# Substitutions in a minibinder against a bacterial pyrophosphokinase

The target is 2-amino-4-hydroxy-6-hydroxymethyldihydropteridine pyrophosphokinase from an unclassified Nitrospirota bacterium.

Target sequence: MPKVEAYIGIGSNLGDRRDFCSRALGLLGLLPRSVLTGYSFTYETEAVGDVGGPFLNLVAKIETELPAERLLELLLETERGLGRTLDKRQGPRTIDLDLLLYGDQVMKEPGPNGLILPHPRLHFRRFVLVPLAELAPDLCHPVLKQTVSALLERVHDPHEVRRLPHPVIPWSRGGDRCGLPAS

Starting binder: SREEALQKLYDHLMKRFGVTSSEEAVNRFVAANFNERMRIVAELRAALTKEELDIVMEKLYEEYLKYVQQ

Here is the predicted structure of the unmutated complex.
């Protein structure tokens, strides 16, 4: 079966932010019918609104046979399992997992669980575009018809995004913090 | 069947880790580092049918999720 390349935004601004991002990457590596094929460096980003302190953000790339709707269901399960509650949508976040792009599929009207493809705000957000451009600078946005790198050049987002020197790696007990990405 | 696929998973892990308990074998899997988990998944992918692999990967995802919540 042909696989689709999907890109997942990962963010955390509560608790041990690196640990939460690391655990999320480990779970993405075990998604059914999917392969984690890469992930970006981790970035510290300015929080938007009243959500508390700065976020850690990164982007993961997977190849998947899962339909986009099923993939989103599993991402929401991962968020809940890592401690995100549905009642705290505006507060600090243990983990956020966003489906950014699913191949070149366009879904302009909300599907199950509010799925919209590509993610409707990705092109406004430096904290998405910076790590996404690291992984896929030449990827074409299927609606805007611009590459990710072009979107990053043109974005009007004043929030600071700073790359951290050591990437987050998929979690393991007592794991090596200097492991290599799968990409 | 589901039970047959899970037994193939447990047999594989027990042999892989040299243990005789399926519970211990799964515990060894979830506690392994990322590269070892991915190697084991590749072994399972090569050894199982697509339907069996889907069942097994759902089980491994569930067990890993429980483990990281601790």
């Amino acid at each position: 079966m042909p696989k689709v390349e999907a890109y997942i935004g990962i963010g955390s601004n509560l608790g041990d932010r690196r640990d939460f991002c690391s655990r999320a990457l480990g779970l993405l590596g075990l998604l059914p019918r999917s392969v984690l094929t890469g992930y970006s460096f981790t970035y510290e980003t300015e929080a938007v609104g009243d959500v508390g302190g700065p976020f850690l953000n990164l982007v993961a790339k997977i190849e998947t046979e899962l339909p986009a709707e099923r993939l989103l269901e599993l991402l929401l399960e991962t968020e809940r399992g890592l401690g995100r509650t549905l009642d705290k949508r505006q507060g600090p976040r243990t983990i956020d997992l966003d489906l950014l792009l699913y191949g070149d599929q366009v879904m302009k009207e909300p599907g199950p669980n509010g799925l919209i493809l590509p993610h409707p705000r990705l092109h406004f957000r430096r904290f998405v575009l910076v790590p996404l451009a690291e992984l896929a600078p030449d990827l074409c946005h299927p609606v805007l018809k611009q590459t990710v790198s072009a979107l990053l050049e043109r974005v009007h987002d004043p929030h600071e995004v700073r790359r951290l020197p050591h990437p987050v790696i998929p979690w393991s007990r007592g794991g090596d913090r200097c492991g290599l990405p799968a990409s | 069947s589901r039970e047959e696929a899970l037994q193939k998973l447990y047999d594989h892990l027990m042999k892989r880790f040299g243990v005789t308990s399926s519970e211990e074998a799964v515990n060894r899997f979830v506690a392994a580092n990322f590269n070892e988990r991915m190697r084991i998944v590749a072994e399972l992918r090569a050894a199982l049918t697509k339907e069996e692999l889907d069942i097994v990967m759902e089980k491994l995802y569930e067990e890993y999720l429980k483990y990281v919540q601790q």

None of these binders has been made or assayed, so every structure and every effect on binding is a prediction.

Trial 1. The substitution M38I falls in the binder's third helix, where methionine lies against the target's G29. Predicted binding is reduced, and the starting design remains the running best. The variant cannot be placed reliably on the target, so its contacts are unknown. A helical glycine leaves a shallow surface that flexible methionine can follow, and the shorter, β-branched isoleucine may fit it less well.

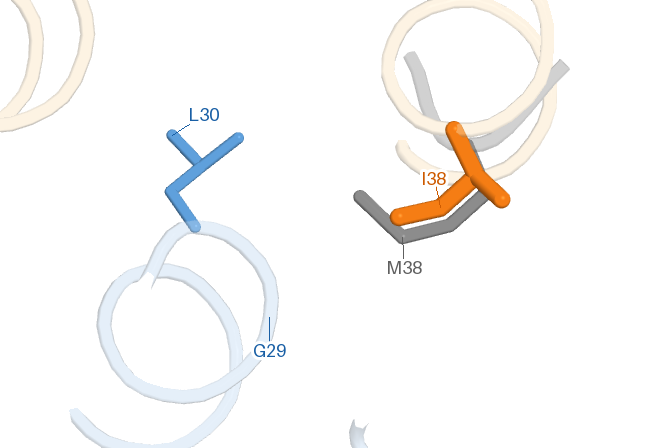
M38I is shown near the target's G29 and L30, with the old side chain in gray, the new one in orange and target residues in blue. These views use one predicted model apiece and draw its polar contacts as dashes; a bond that most other predictions lack is treated as absent in the text.

Trial 2. Y61N alters the binder's fourth helix. The tyrosine nestles among the target's L27, L30 and L31, and hydrogen bonds to T78 and the backbone of L74. The substitution is predicted to be damaging and is dropped. Again no dependable binding arrangement emerges. A small, polar amide is probably a poor replacement for a ring that covers a cluster of leucines.

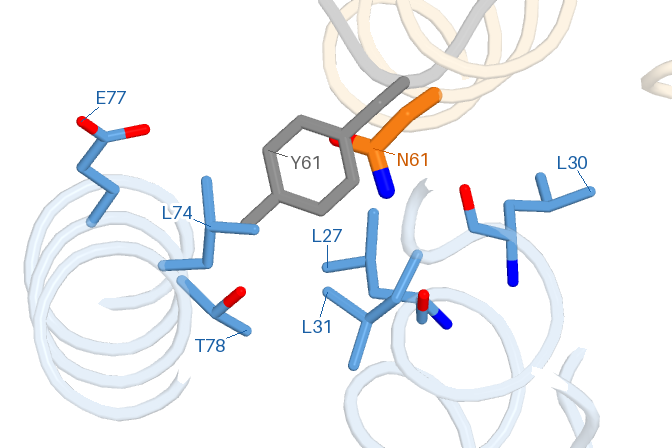
Y61N is shown with the target's L27, L30, L31, L74, E77 and T78.

Trial 3. Y61F removes only the hydroxyl from the same tyrosine, the group that bonds to the target's T78 and L74. The variant comes out ahead in the prediction and becomes the running best. The hydrogen bonds are gone, but the ring keeps the target's L27, L30 and L31 and adds nonpolar contact with P32 and L74. Elsewhere, binder L65 reaches target E77, and binder R45 no longer sits near the like-charged target K3. The likely lesson is that this pocket prefers nonpolar surface: a buried hydroxyl must give up its water, and its new hydrogen bonds may not repay that cost.

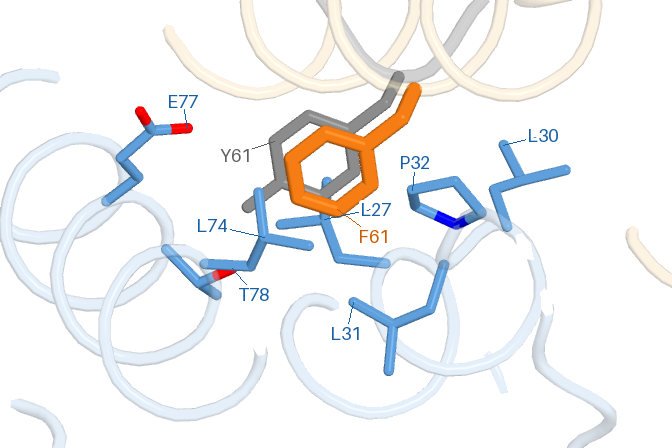
Y61F is shown with the target's L27, L30, L31, P32, L74 and T78.

Trial 4. V30L and M57K enter the binder together. V30, in the second helix, has no lasting contact with the target, while M57, in the fourth, rests against the target's L30 and P32. Predicted binding is improved, and both substitutions are carried forward. The new leucine also makes no lasting contact. K57 keeps the methionine's contacts and adds hydrogen bonds to the backbone of the target's L31 and S34. The backbone of binder Y67 also bonds to target R173, although binder D54 now lies near the like-charged target E65. Lysine plausibly suits this site because its hydrocarbon stem can pack while its amino group reaches backbone carbonyls, but the gain cannot be assigned to either substitution alone.

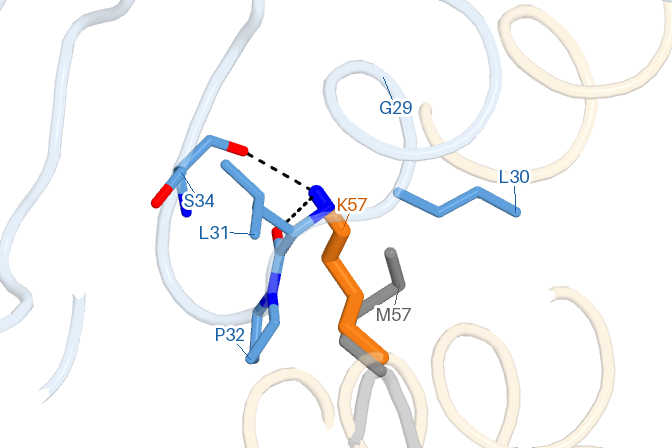
M57K is shown with the target's G29, L30, L31, P32 and S34.

Trial 5. F34Y adds a hydroxyl to a ring in the binder's third helix. The phenylalanine touches the target's L36 and P170, and its backbone hydrogen bonds to S172. This design comes out behind in the prediction, so F34 stays. The tyrosine keeps the target's P170 and touches G29, but loses L36 and the bond to S172. A salt bridge from binder D54 to target R33 also disappears. The hydroxyl finds no steady partner and may push the ring out of its nonpolar seat.

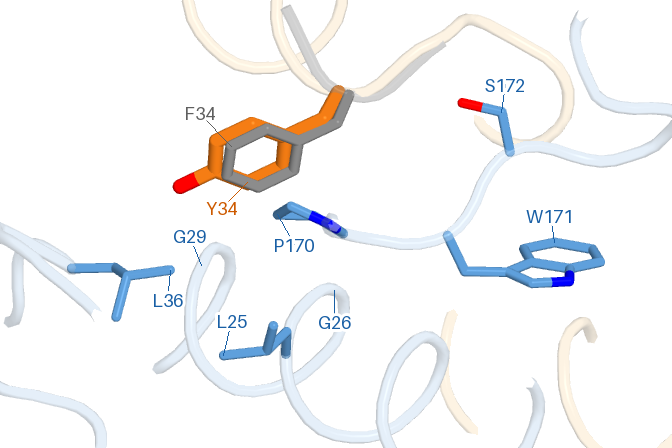
F34Y is shown with the target's G29, L36, P170, W171 and S172.

Trial 6. Y64G removes a whole side chain from the binder's fourth helix. The tyrosine spreads over the target's G26, L27, L30 and W171 and hydrogen bonds to the backbone of W171. The substitution is predicted to be advantageous and joins the running best. Glycine only grazes the target's L27 and L30, but other contacts shift. The backbone of binder L30 now bonds to target W171, binder R37 leans against that tryptophan, and binder V68 gains packing against target R23. Lost are the contact of binder M38 with target L30, the salt bridge of binder D54 with target R33, and the backbone bond of binder Y67 to target R173. Removing the ring may let the binder settle differently around W171, though the contacts do not fully explain the gain, particularly as glycine tends to destabilize helices.

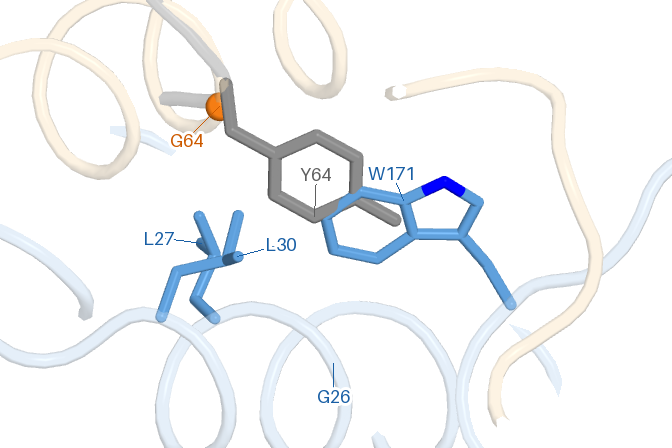
Y64G is shown with the target's G26, L27, L30 and W171.

Trial 7. S1G replaces the binder's first residue, which has no steady partner on the target. Predicted binding is essentially unchanged, and the running best keeps serine. The glycine is equally uninvolved, as might be expected at a chain end away from the interface.

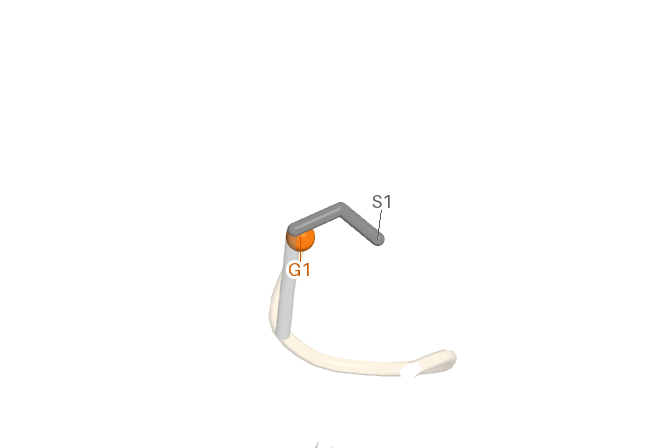
S1G is shown, with no target residue near enough to draw.

Trial 8. F61M puts a flexible chain in place of the binder ring that contacts the target's L27, L30, L31, P32 and L74. The substitution is predicted to be tolerated, but it offers no clear gain and is not adopted. Methionine holds on to the target's L27, L30 and L31 while giving up P32 and L74, and binder K50 is no longer close to the like-charged target R33. A sizable hydrophobic side chain appears to be enough here, whether or not it is aromatic.

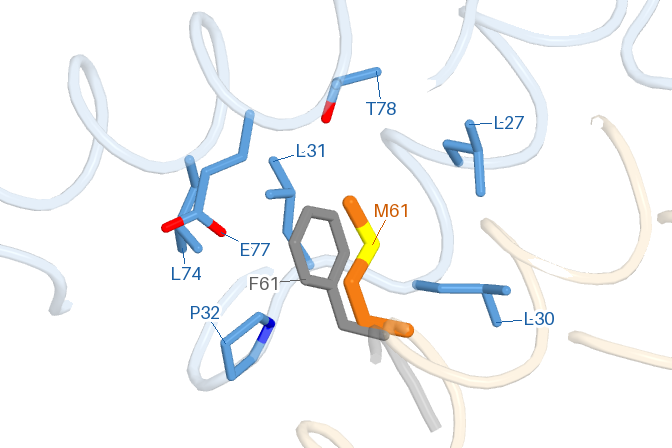
F61M is shown with the target's L27, L30, L31, P32 and L74.

Trial 9. F61Q introduces an amide at the same binder position, where phenylalanine fills the pocket between the target's L27, L30, L31, P32 and L74. Predicted binding is sharply reduced, and F61 is retained. Glutamine touches only the target's L30. Binder K57 gains contact with that leucine too, and binder K50 again loses its like-charge pairing with target R33, but these changes do not compensate. Since glutamine and methionine are similar in length, polarity is the probable cause, in keeping with the results for asparagine and tyrosine.

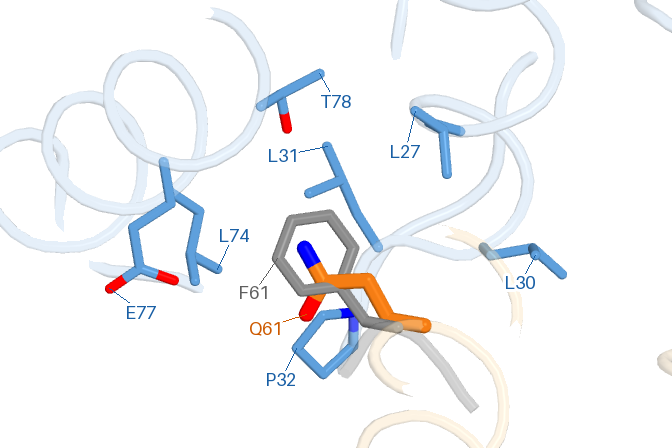
F61Q is shown with the target's L27, L30, L31, P32 and L74.

Trial 10. M14K lies in the binder's first helix, where the methionine makes no persistent contact with the target. The variant comes out ahead in the prediction and is the new running best. Lysine does not engage the target either, so contacts offer no explanation. An indirect effect on the binder's own fold or surface charge is possible.

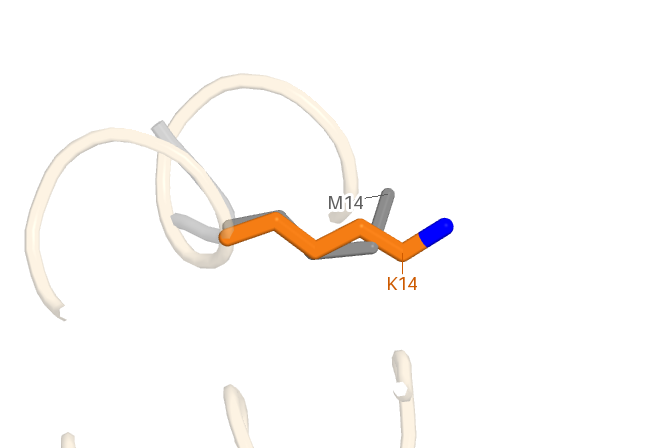
M14K is shown, with no target residue within drawing range.

Trial 11. V19T exchanges a methyl for a hydroxyl in a binder loop that has no steady contact with the target. The prediction is about level with the running best, which keeps valine. Threonine also stays clear of the target, and its similar shape probably leaves the loop undisturbed.

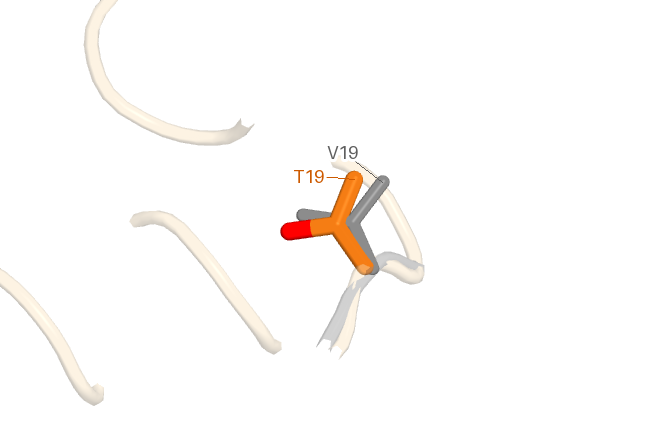
V19T is shown with the old binder laid onto the new pose and no target residue close enough to draw.

Trial 12. R45I and V68W are made together. R45, in the binder's third helix, just brushes the target's V35. V68, near the end of the fourth, sits among the target's R23, L27, L82 and W171, with its backbone hydrogen bonded to R23. The pair is predicted to be severely damaging, and neither is kept. I45 has no lasting contact, and the binder shifts on the target. W68 touches the target's R23, G26, L27 and L30, but loses L82, W171 and the hydrogen bond. Binder F34 trades target P170 for I169, and binder K57 gains target L30. The binder's L30 and N33 lose their hold on the target's W171 and S172, respectively. Tryptophan may be too bulky for the valine's niche, although a contribution from R45I cannot be excluded.

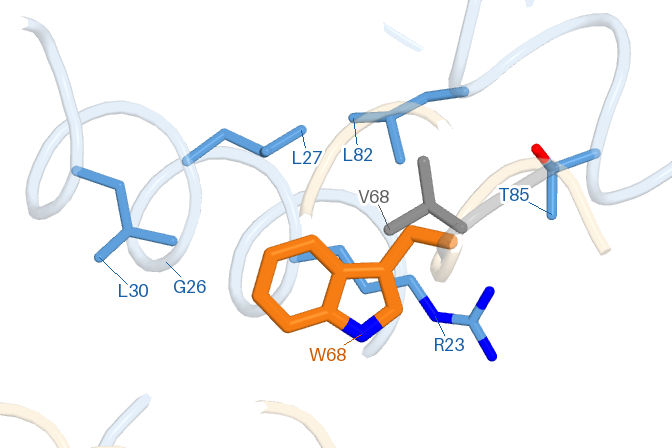
V68W is shown with the target's R23, G26, L27, L30, L82 and T85, the old binder being laid onto the new pose.

Trial 13. N33P changes the loop leading into the binder's third helix, where asparagine rests against the target's S172. The design falls behind in the prediction, and N33 stays. Proline only skims the target's S172 and G174, and the neighboring binder F34 loses target L36. Proline's constrained backbone may reshape the turn that positions this phenylalanine.

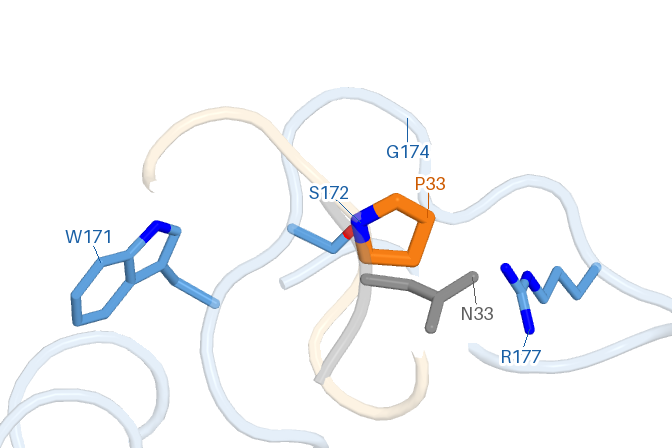
N33P is shown with the target's W171, S172, G174 and R177.

Trial 14. R2K swaps one basic residue for another in the binder's first helix, at a position with no regular target contact. Predicted binding is about the same, so the substitution is not carried forward. Lysine preserves the charge and likewise stays off the target. A salt bridge appears between binder E58 and target R70, without evident benefit.

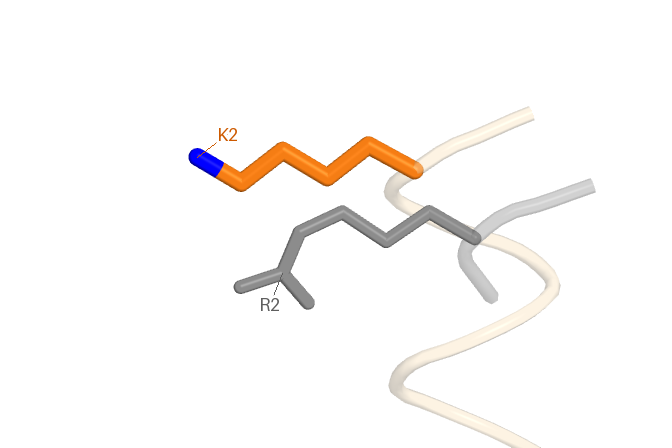
R2K is shown, with no target residue nearby to draw.

Trial 15. Y67F removes the hydroxyl from a ring in the binder's fourth helix that lies against the target's W171. The substitution is predicted to be tolerated, with no clear advantage, and the running best keeps tyrosine. Phenylalanine makes the same contact, which suggests that the hydroxyl contributes little in this design.

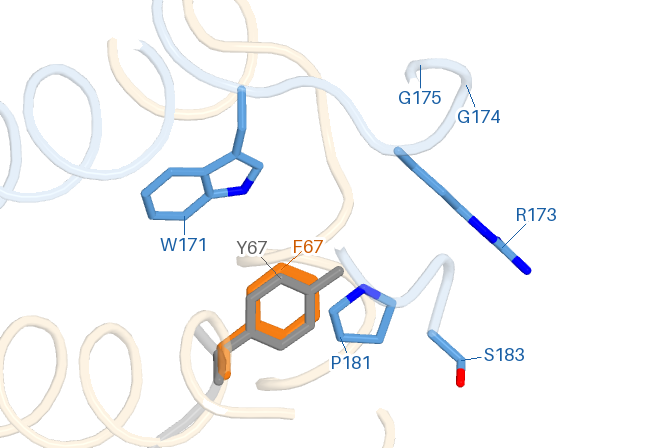
Y67F is shown with the target's W171, R173, G174 and G175.

The best design overall is the one from trial 10, carrying M14K, V30L, M57K, Y61F and Y64G. It comes out far ahead of the starting design in the prediction, and its interface is modelled with confidence.

Final binder: SREEALQKLYDHLKKRFGVTSSEEAVNRFLAANFNERMRIVAELRAALTKEELDIVKEKLFEEGLKYVQQ

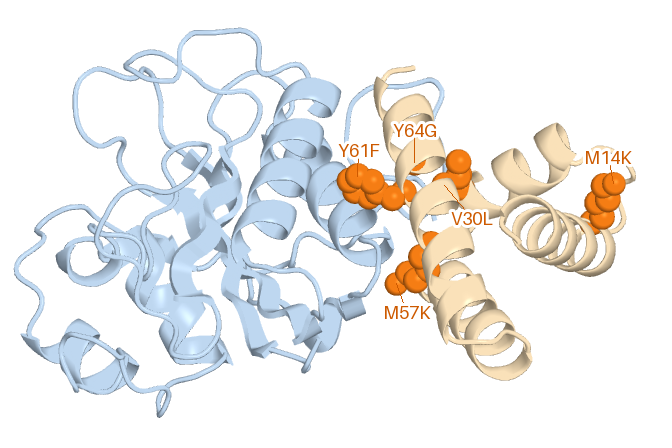
The whole final complex is shown with the target in pale blue, the binder in pale orange and the side chains that differ from the start as orange spheres.

Against this target, the predictions favor a binder that covers the leucine-rich surface around L27, L30 and L31 while also holding the loop from P170 to S172. Binder position 61 is the clearest anchor and calls for a sizable nonpolar side chain. Phenylalanine and methionine serve about equally, tyrosine less well, and asparagine and glutamine are to be avoided. Toward the target's L36 and P170, phenylalanine is preferred to tyrosine at binder position 34, and asparagine to proline just before it. Methionine is preferred to isoleucine at 38.

Around the target's W171, the favored binder has R37, either tyrosine or phenylalanine at 67, and glycine in place of the bulky tyrosine at 64. Valine fits at 68, where tryptophan is suspect, though it was tried only with R45I. Lysine at 57 reaches the backbone of the target's L31 and S34, and is favored in combination with leucine at binder position 30. Away from the interface, the conservative changes at binder positions 1, 2 and 19 make little difference, while lysine at 14 is favored for reasons the contacts do not reveal.